# Refining an antibody against the S4 domain of a pseudouridine synthase

The target is the S4 RNA-binding domain of ribosomal small subunit pseudouridine synthase A from Vibrio cholerae serotype O1.

Target sequence: MRLDKFLCDALGTTRKEATQLLKSGEVTVDDVVQKSGAFKLKETSCVEWQGREITLHGPRYIMMHKP

Starting antibody Fv, with each chain numbered sequentially: VH: EVQLVESGGGLVQPGGSLRLSCAASGFTSNIYIMHWVRQAPGKGLEWVASIFVPLGLPSYADSVKGRFTISADTSKNTAYLQMNSLRAEDTAVYYCARKGDYDDPDSEIIYGLAYWGQGTLVTVSS VL: DIQMTQSPSSLSASVGDRVTITCRASQSISSNLAWYQQKPGKAPKLLIYSTSILQSGVPSRFSGSRSGTDFTLTISSLQPEDFATYYCQQYYRLYTFGQGTKVEIK

Here is the predicted structure of the unmutated complex.
């Protein structure tokens, strides 16, 4: 799966929003910064933004857990 | 023109709470990352938290994780920092800051924090 | 956590001097380093990003360079308005600032 598609699916973003997040330089795959939306993820890949794991659940449970 | 204005600083007792606001104006895009950076009196700069707007995706420095919550209200172009369980070492001027590249589709991305607010002072003491 | 060790903590120099400030990253950060200038009572001002790219409006006497994990800010000919504190900042993984270098004009 392409990294940009993963972010679109996981975060509910447009392709443009995913591209801008990647260009920030703050997304890592397996602790390596990835700026290319074309990067191919493995099934075991761990995608993080600034140290927070992004999954296909996305950030929804984070917002629902707000105190 | 882009402007950032912090508010909500003040005096608070240890263990107390405070909510800071960062009002943004002059954006042409709703896609950006807002940062909070603090500076204790006479000390250096310390990054505190970031949020990717509009998605509300946050990150935190270890020194504040579990105590501070960053959020954003896109309808008001405002980011917030909820500070709980405040300690004396949280005493600082708090700045909001952001990169400049998300509002200019015709130029190269500026990877540094090009825009800063004036800061708001938080004092945690008895 | 990536640590940024900045040196010196302070220096005094005369107008016209070449001034060099260094930061060392605790691990590789590629070229993901910025430099900021801060004057008393004011917010920081971005000088340089991506190691060596000058922000718009920054005088050409400022330059940045890299050797491995060592990063250098150079002021080729110090001016009176360059009296300030300078910070490096990595943005490879989260954000970390150096401790700052105060530059005083003799």
């Amino acid at each position: 799966m392409r990294l940009d598609k993963f972010l679109c699916d996981a975060l509910g973003t447009t392709r443009k929003e995913a591209t801008q997040l990647l260009k920030s330089g703050e997304v890592t795959v397996d602790d390596v910064v990835q700026k290319s939306g074309a990067f191919k993820l493995k099934e075991t890949s761990c995608v993080e933004w600034q140290g927070r794991e992004i999954t296909l659940h996305g950030p929804r449970y984070i917002m629902m857990h707000k105190p | 023109e882009v402007q950032l204005v912090e508010s909500g600083g003040g005096l608070v007792q240890p263990g107390g709470s405070l909510r800071l606001s960062c009002a943004a104006s002059g954006f042409t895009s709703n896609i950006y990352i807002m940062h909070w950076v603090r500076q204790a009196p006479g000390k250096g700069l310390e990054w505190v938290a970031s949020i990717f707007v509009p998605l509300g995706l946050p990150s935190y420095a270890d020194s504040v994780k579990g105590r501070f919550t960053i959020s954003a209200d896109t309808s008001k172009n405002t980011a917030y920092l909820q500070m709980n369980s405040l300690r004396a070492e949280d005493t600082a001027v708090y700045y909001c800051a952001r990169k400049g590249d998300y509002d200019d589709p015709d130029s190269e991305i500026i990877y540094g924090l090009a825009y800063w607010g004036q800061g708001t002072l938080v004092t945690v003491s008895s | 956590d990536i640590q940024m060790t900045q040196s010196p903590s302070s220096l005094s120099a005369s107008v016209g001097d070449r001034v060099t400030i260094t930061c060392r990253a605790s691990q590789s950060i590629s070229s993901n380093l910025a430099w900021y200038q801060q004057k008393p009572g004011k917010a920081p001002k971005l000088l340089i990003y991506s190691t060596s790219i000058l922000q718009s409006g920054v005088p050409s006497r400022f330059s940045g360079s890299r050797s491995g994990t060592d990063f250098t800010l150079t002021i080729s000919s110090l001016q009176p308005e360059d009296f300030a504190t300078y910070y490096c900042q990595q943005y490879y993984r989260l954000y970390t600032f150096g401790q700052g270098t105060k530059v005083e004009i003799k």

All structures and changes in binding described here are computed predictions, with nothing measured in the lab.

## The heavy-chain loops CDR-H3 and CDR-H2

The starting design serves as the reference, and the first variant carries heavy-chain Glu108Gly, at a CDR-H3 position with no stable contact to the target. It is a poorer predicted binder. The variant cannot be placed reliably on the target, so contacts offer no explanation, though glycine may make the loop too flexible.

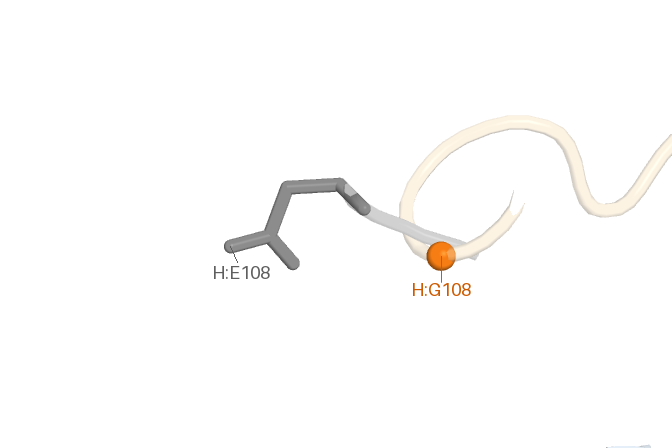
Heavy-chain Glu108Gly is overlaid on the reference pose, old side chain in gray and new in orange, with no target residue (otherwise blue) near enough to draw. In every panel, a dashed line is a polar contact in that particular model; the text counts only contacts that most of the models share.

Heavy-chain Ile51Arg puts a long, charged side chain into CDR-H2, where the isoleucine has no lasting target contact. This too is a poorer predicted binder, and its pose is uncertain. The isoleucine may support the loop from within, a job ill suited to arginine.

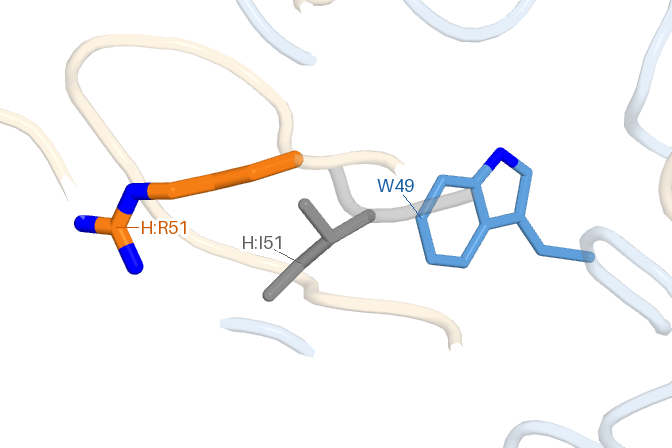
Heavy-chain Ile51Arg is shown with target Trp49.

Heavy-chain Leu57 rests against Trp49, on a strand of the target, and Leu57Phe exchanges its branched side chain for an aromatic ring. The result is a much poorer predicted binder. No dependable pose emerges, but a rigid, flat ring may fit badly where leucine sits.

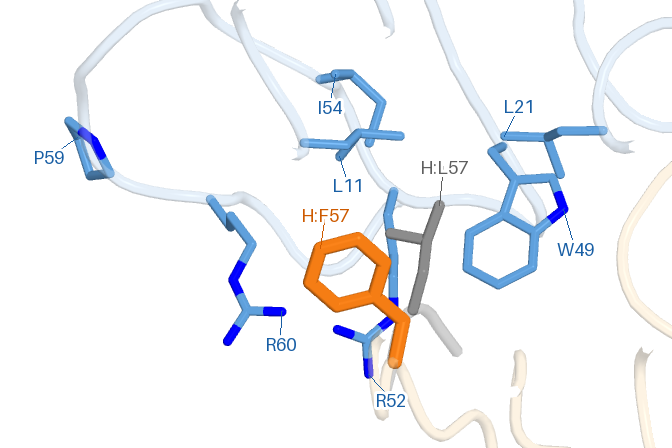
Heavy-chain Leu57Phe appears among target residues including Leu11, Leu21 and Trp49.

Heavy-chain Phe52Ile removes a ring that lies against both target Leu21, on a helix, and target Trp49. The variant is a far poorer predicted binder. Its contacts are unresolved; the smaller isoleucine probably cannot span this hydrophobic patch.

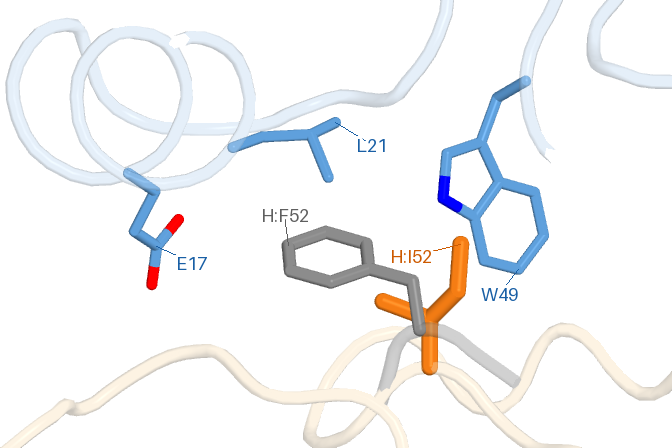
Heavy-chain Phe52Ile is shown beside target Glu17, Leu21 and Trp49.

Heavy-chain Leu57Trp offers target Trp49 a double ring in place of the leucine it touches. It gives a poorer predicted binder, with no trustworthy pose. Tryptophan costs less than the smaller phenylalanine, which suggests that bulk alone does not explain the losses here.

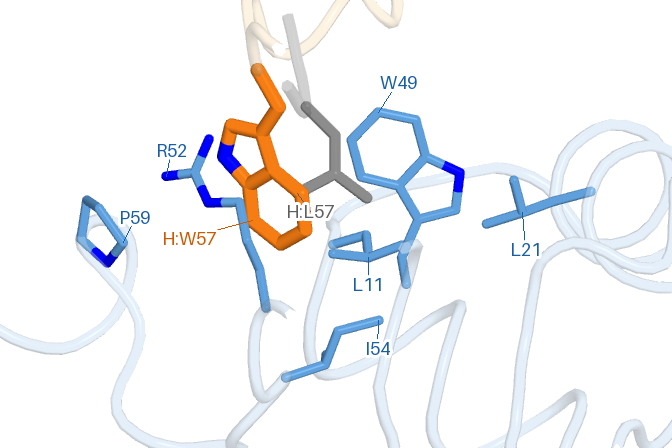
Heavy-chain Leu57Trp is drawn with nearby target residues, including Leu11, Leu21 and Trp49.

## Around target Trp49 and Gln50

In CDR-L3, light-chain Leu94Tyr replaces a leucine that leans on target Gln50. Predicted binding is about the same, and the replacement is not kept. The tyrosine hydrogen bonds to the backbone of target Gln50 and lies against Gln50 and Gly51, while heavy-chain Phe52, Leu57 and Ser59 gain contacts with target Glu17, Arg52 and Trp49, respectively. Added contacts need not improve predicted binding.

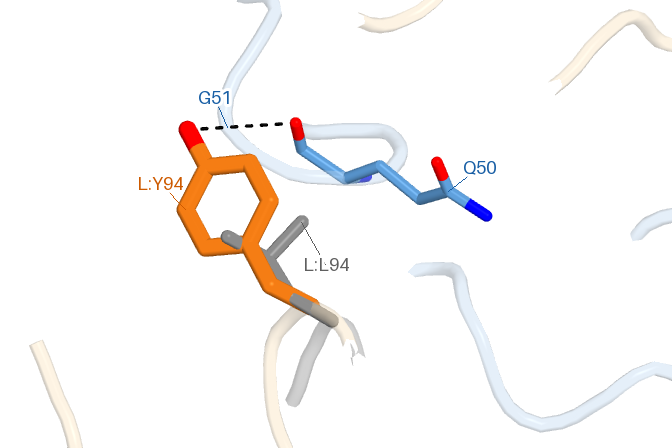
Light-chain Leu94Tyr is shown with target Gln50 and Gly51.

Heavy-chain Ser59Lys replaces a small CDR-H2 residue that touches target Gln50 and hydrogen bonds to it. A poorer predicted binder results. The pose is unclear, but lysine is probably too long to reproduce that close polar contact.

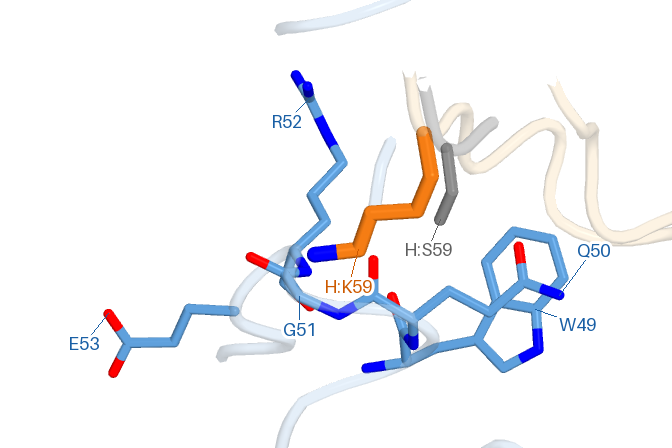
Heavy-chain Ser59Lys is overlaid on the reference pose beside target Trp49 through Glu53.

Heavy-chain Ser50Ala removes the hydroxyl from a CDR-H2 serine that only grazes target Gln50. This variant is also a poorer predicted binder, and it lacks a reliable pose. So faint a contact explains little, although the hydroxyl might help organize neighboring antibody side chains.

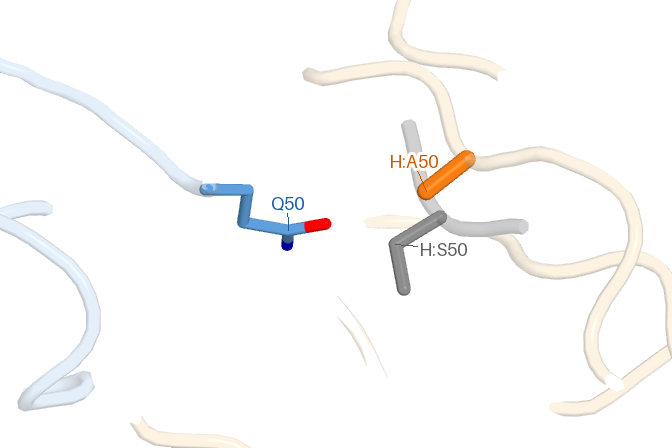
Heavy-chain Ser50Ala appears next to target Gln50.

Heavy-chain Leu57Ser makes the side chain facing target Trp49 small and polar. The outcome is a poorer predicted binder, so the starting design remains the reference. Placement is again uncertain. With serine and both aromatics losing ground, the site seems to favor a hydrophobic group of leucine's size and shape.

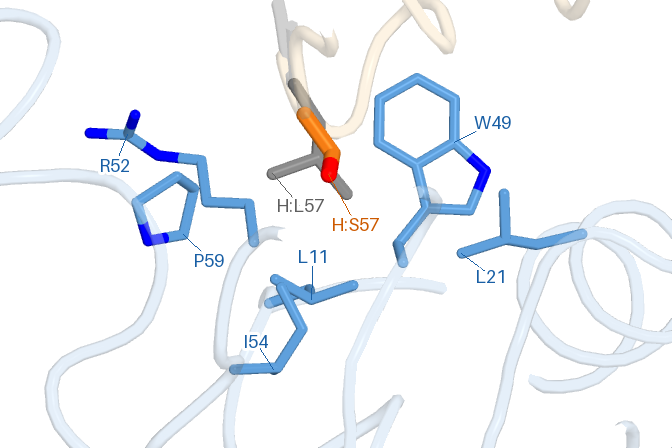
Heavy-chain Leu57Ser is overlaid on the reference pose, with target Leu11, Leu21 and Trp49 among the residues drawn.

## The surface around target Leu21, Ser24 and Glu26

The next variant combines heavy-chain Ile33Phe, Pro58Thr and Asp101Ile with light-chain Tyr91Phe. In the reference, heavy-chain Ile33 in CDR-H1 only brushes target Leu21, Ser24, Glu26 and Trp49, and heavy-chain Pro58 just reaches target Trp49 and Arg52. Heavy-chain Asp101 has no persistent contact, and light-chain Tyr91 skims target Gly25. The combination is a better predicted binder and becomes the reference, with all four replacements carried forward.

Heavy-chain Phe33 now sits against target Leu21, Ser24 and Glu26, and the backbone of heavy-chain Thr58 hydrogen bonds to target Arg52. Heavy-chain Ile101 still has no steady partner, while light-chain Phe91 lightly touches target Glu26 and Gln50.

The pose also shifts. Heavy-chain Phe52 trades target Trp49 for Glu17, the heavy-chain Pro105 backbone hydrogen bonds to target Lys23, and light-chain Asn32 bonds to the backbone of target Gly25. Target Gln50 loses its hydrogen bond with heavy-chain Ser59 and its packing with light-chain Leu94. Fuller packing by the new heavy-chain ring may contribute, but no single replacement can be given the credit.

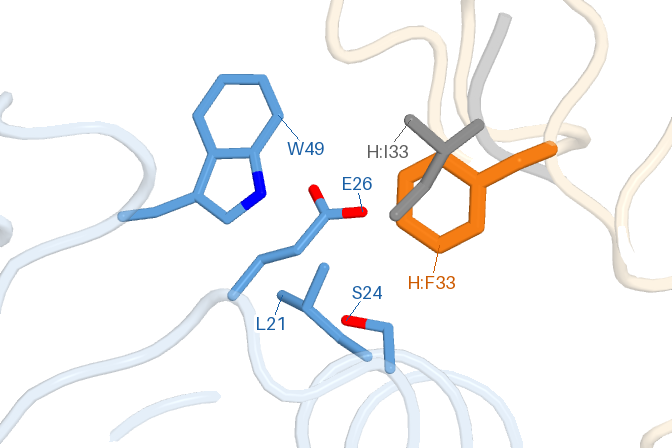
Heavy-chain Ile33Phe is shown with target Leu21, Ser24, Glu26 and Trp49.

Heavy-chain Leu57Phe is now made in this reference, where the leucine contacts both target Leu21 and Trp49. Once more it is a much poorer predicted binder. The ring keeps Trp49 but loses Leu21. Heavy-chain Phe33 gains target Trp49, yet heavy-chain Pro54 and Leu55 lose target Glu17 and Leu11, respectively, and the bond from heavy-chain Pro105 to target Lys23 disappears. A misfit here seems to disturb contacts well beyond its own pocket.

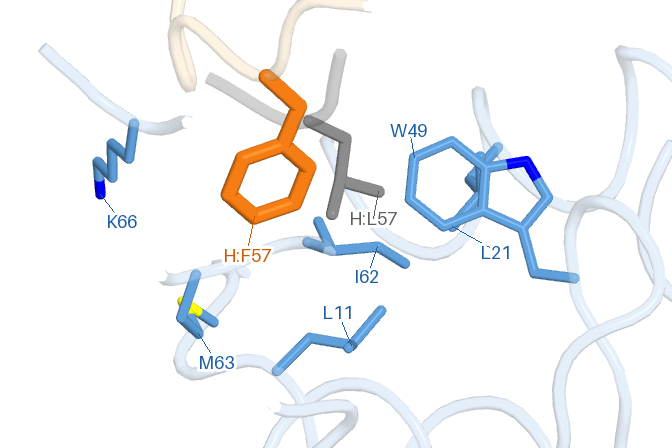
Heavy-chain Leu57Phe is drawn with target residues including Leu11, Leu21 and Trp49.

Another variant joins heavy-chain Phe52Ile, Asp104Glu and Tyr111Lys with light-chain Asn32Arg. Beforehand, heavy-chain Phe52 lies against target Glu17, Gln20 and Leu21, and heavy-chain Asp104 grazes target Lys23. Heavy-chain Tyr111 covers target Ser24, Gly25 and Lys35, hydrogen bonding to the lysine, while light-chain Asn32 bonds to the target Gly25 backbone.

This is a far poorer predicted binder, with no credible pose. Phe52Ile was costly alone in the starting design, and the new lysine may repel target Lys35, but the four effects cannot be separated.

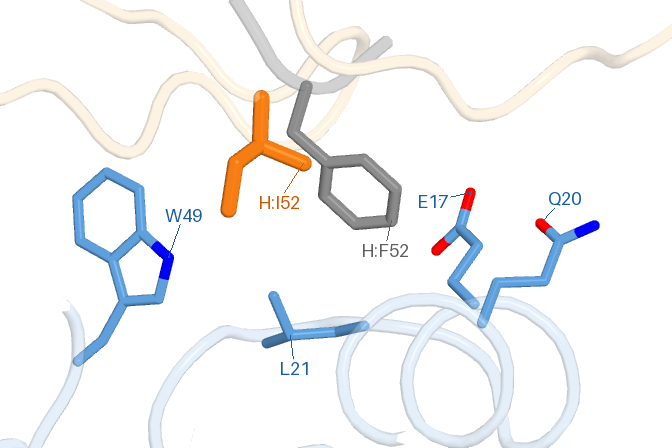
Heavy-chain Phe52Ile appears with target Glu17, Gln20, Leu21 and Trp49.

## The light-chain loop CDR-L3

Light-chain Arg93Leu replaces an arginine that forms a salt bridge with target Glu48 and rests on Gly51. The variant is a poorer predicted binder. Leucine settles against target Gln50 instead, which probably does not make up for the lost charge pair.

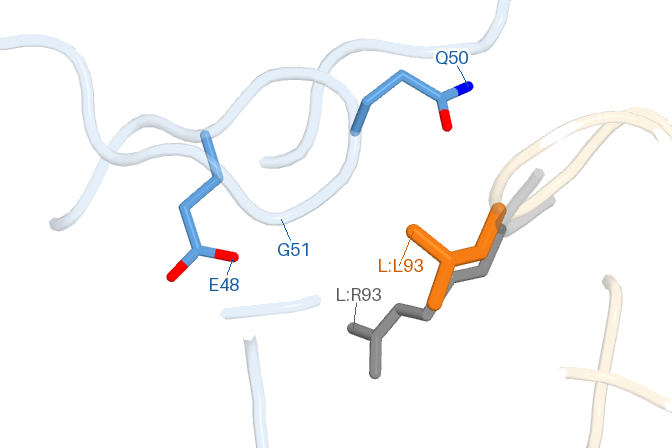
Light-chain Arg93Leu is shown with target Glu48, Gln50 and Gly51.

Light-chain Tyr92Arg puts a charged side chain where a ring lies over target Thr28 and Val33. The variant is a comparable predicted binder, and the reference stays. Arginine makes only glancing contact with target Thr28, Asp31 and Gln50, while heavy-chain Thr58 loses its bond to target Arg52 and meets target His65. The tyrosine's packing appears to be dispensable.

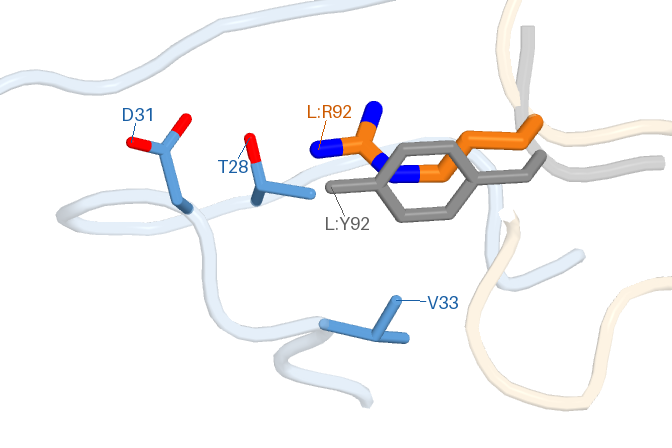
Light-chain Tyr92Arg is drawn beside target Thr28, Asp31 and Val33.

Light-chain Tyr95Asn shortens a side chain that both touches and hydrogen bonds to target Glu26 and Gln50. Predicted binding is essentially unchanged, and the tyrosine is retained. Asparagine scarcely reaches target Gln50, so the contacts do not explain why it is tolerated.

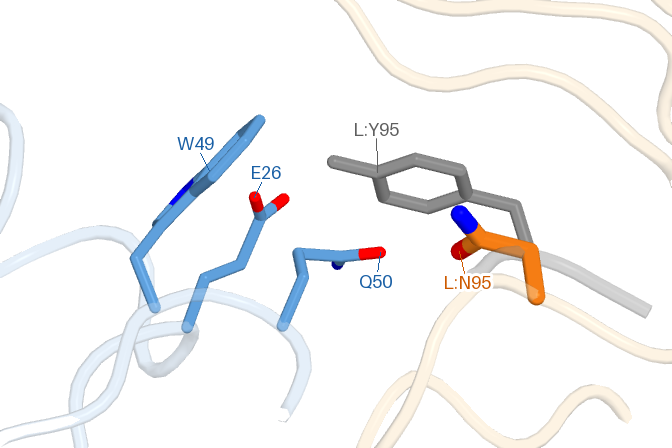
Light-chain Tyr95Asn appears with target Glu26, Trp49 and Gln50.

## The target loops at Thr13 and Lys35

Heavy-chain Leu55Ile moves the branch point of a CDR-H2 side chain that contacts target Leu11 and Thr13. It yields a better predicted binder, which becomes the reference. Isoleucine keeps only the Thr13 contact, so added packing does not account for the gain. Branching nearer the backbone may suit the loop's shape.

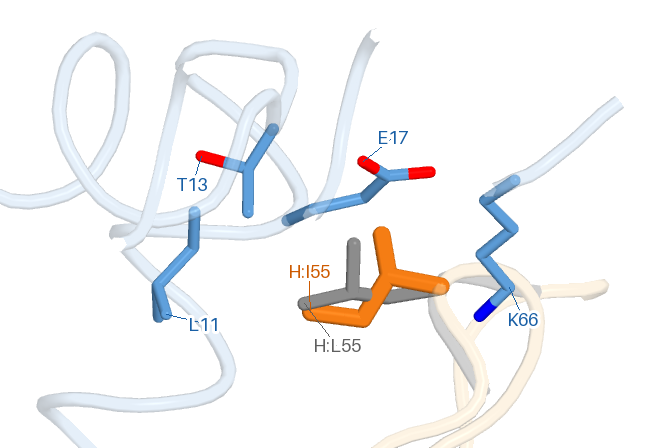
Heavy-chain Leu55Ile is shown with target Leu11, Thr13, Glu17 and Lys66.

Heavy-chain Tyr111Glu places an acid in CDR-H3, where the tyrosine lies across target Ser24, Gly25 and Lys35 and hydrogen bonds to that lysine. This variant is a better predicted binder and is adopted as the reference. Glutamate stays against Ser24 and forms a salt bridge with Lys35. The complementary charge likely outweighs the lost ring contacts, a reading consistent with the earlier combination that put lysine here.

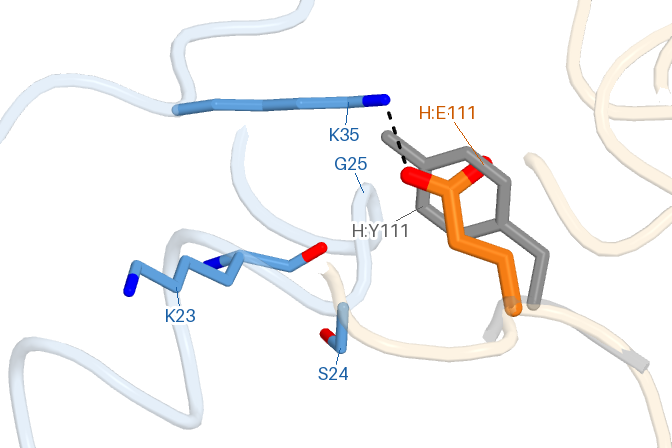
Heavy-chain Tyr111Glu is drawn with target Lys23, Ser24, Gly25 and Lys35.

## The interface as a whole

This last reference is the best design overall, a far better predicted binder than the start, with a confidently modelled interface. It carries heavy-chain Ile33Phe, Leu55Ile, Pro58Thr, Asp101Ile and Tyr111Glu, plus light-chain Tyr91Phe.

Final sequence: VH: EVQLVESGGGLVQPGGSLRLSCAASGFTSNIYFMHWVRQAPGKGLEWVASIFVPIGLTSYADSVKGRFTISADTSKNTAYLQMNSLRAEDTAVYYCARKGIYDDPDSEIIEGLAYWGQGTLVTVSS VL: DIQMTQSPSSLSASVGDRVTITCRASQSISSNLAWYQQKPGKAPKLLIYSTSILQSGVPSRFSGSRSGTDFTLTISSLQPEDFATYYCQQFYRLYTFGQGTKVEIK

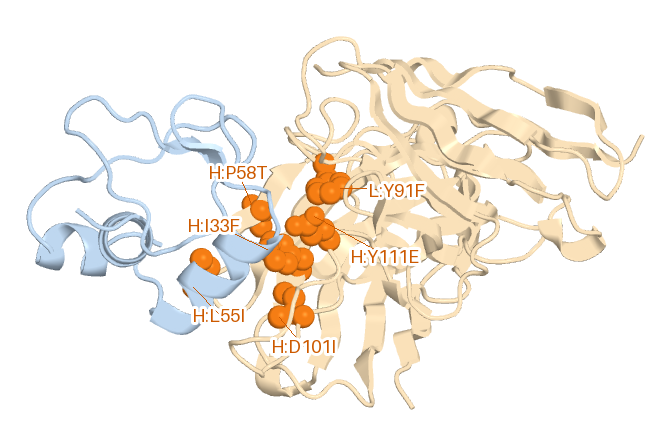
The whole final complex is shown with the target in pale blue, the antibody in pale orange and side chains that differ from the start as orange spheres.

The predictions favor closely fitted hydrophobic side chains around target Leu21. Phenylalanines at heavy-chain 33 and 52 both meet it, and leucine at heavy-chain 57 spans target Leu11, Leu21 and Trp49, although the support for Phe33 comes only from a combined variant. Beside target Thr13, isoleucine is preferred to leucine at heavy-chain 55.

Around this patch, the predictions favor complementary charges: glutamate at heavy-chain 111 for target Lys35, and arginine at light-chain 93 for target Glu48. The final model also pairs heavy-chain Lys99 with target Glu26 and heavy-chain Asp103 with target Lys16, though no variant tests either pair. Light-chain 92, 94 and 95 each tolerate the replacement tried.

The changes to avoid, by these predictions, are phenylalanine, tryptophan or serine at heavy-chain 57, isoleucine at heavy-chain 52, and leucine at light-chain 93. Heavy-chain Ser50 and Ser59 are preferred to alanine and lysine, respectively. Heavy-chain Ile51 and Glu108 also call for care, since replacing them weakens predicted binding even though neither has a steady contact with the target.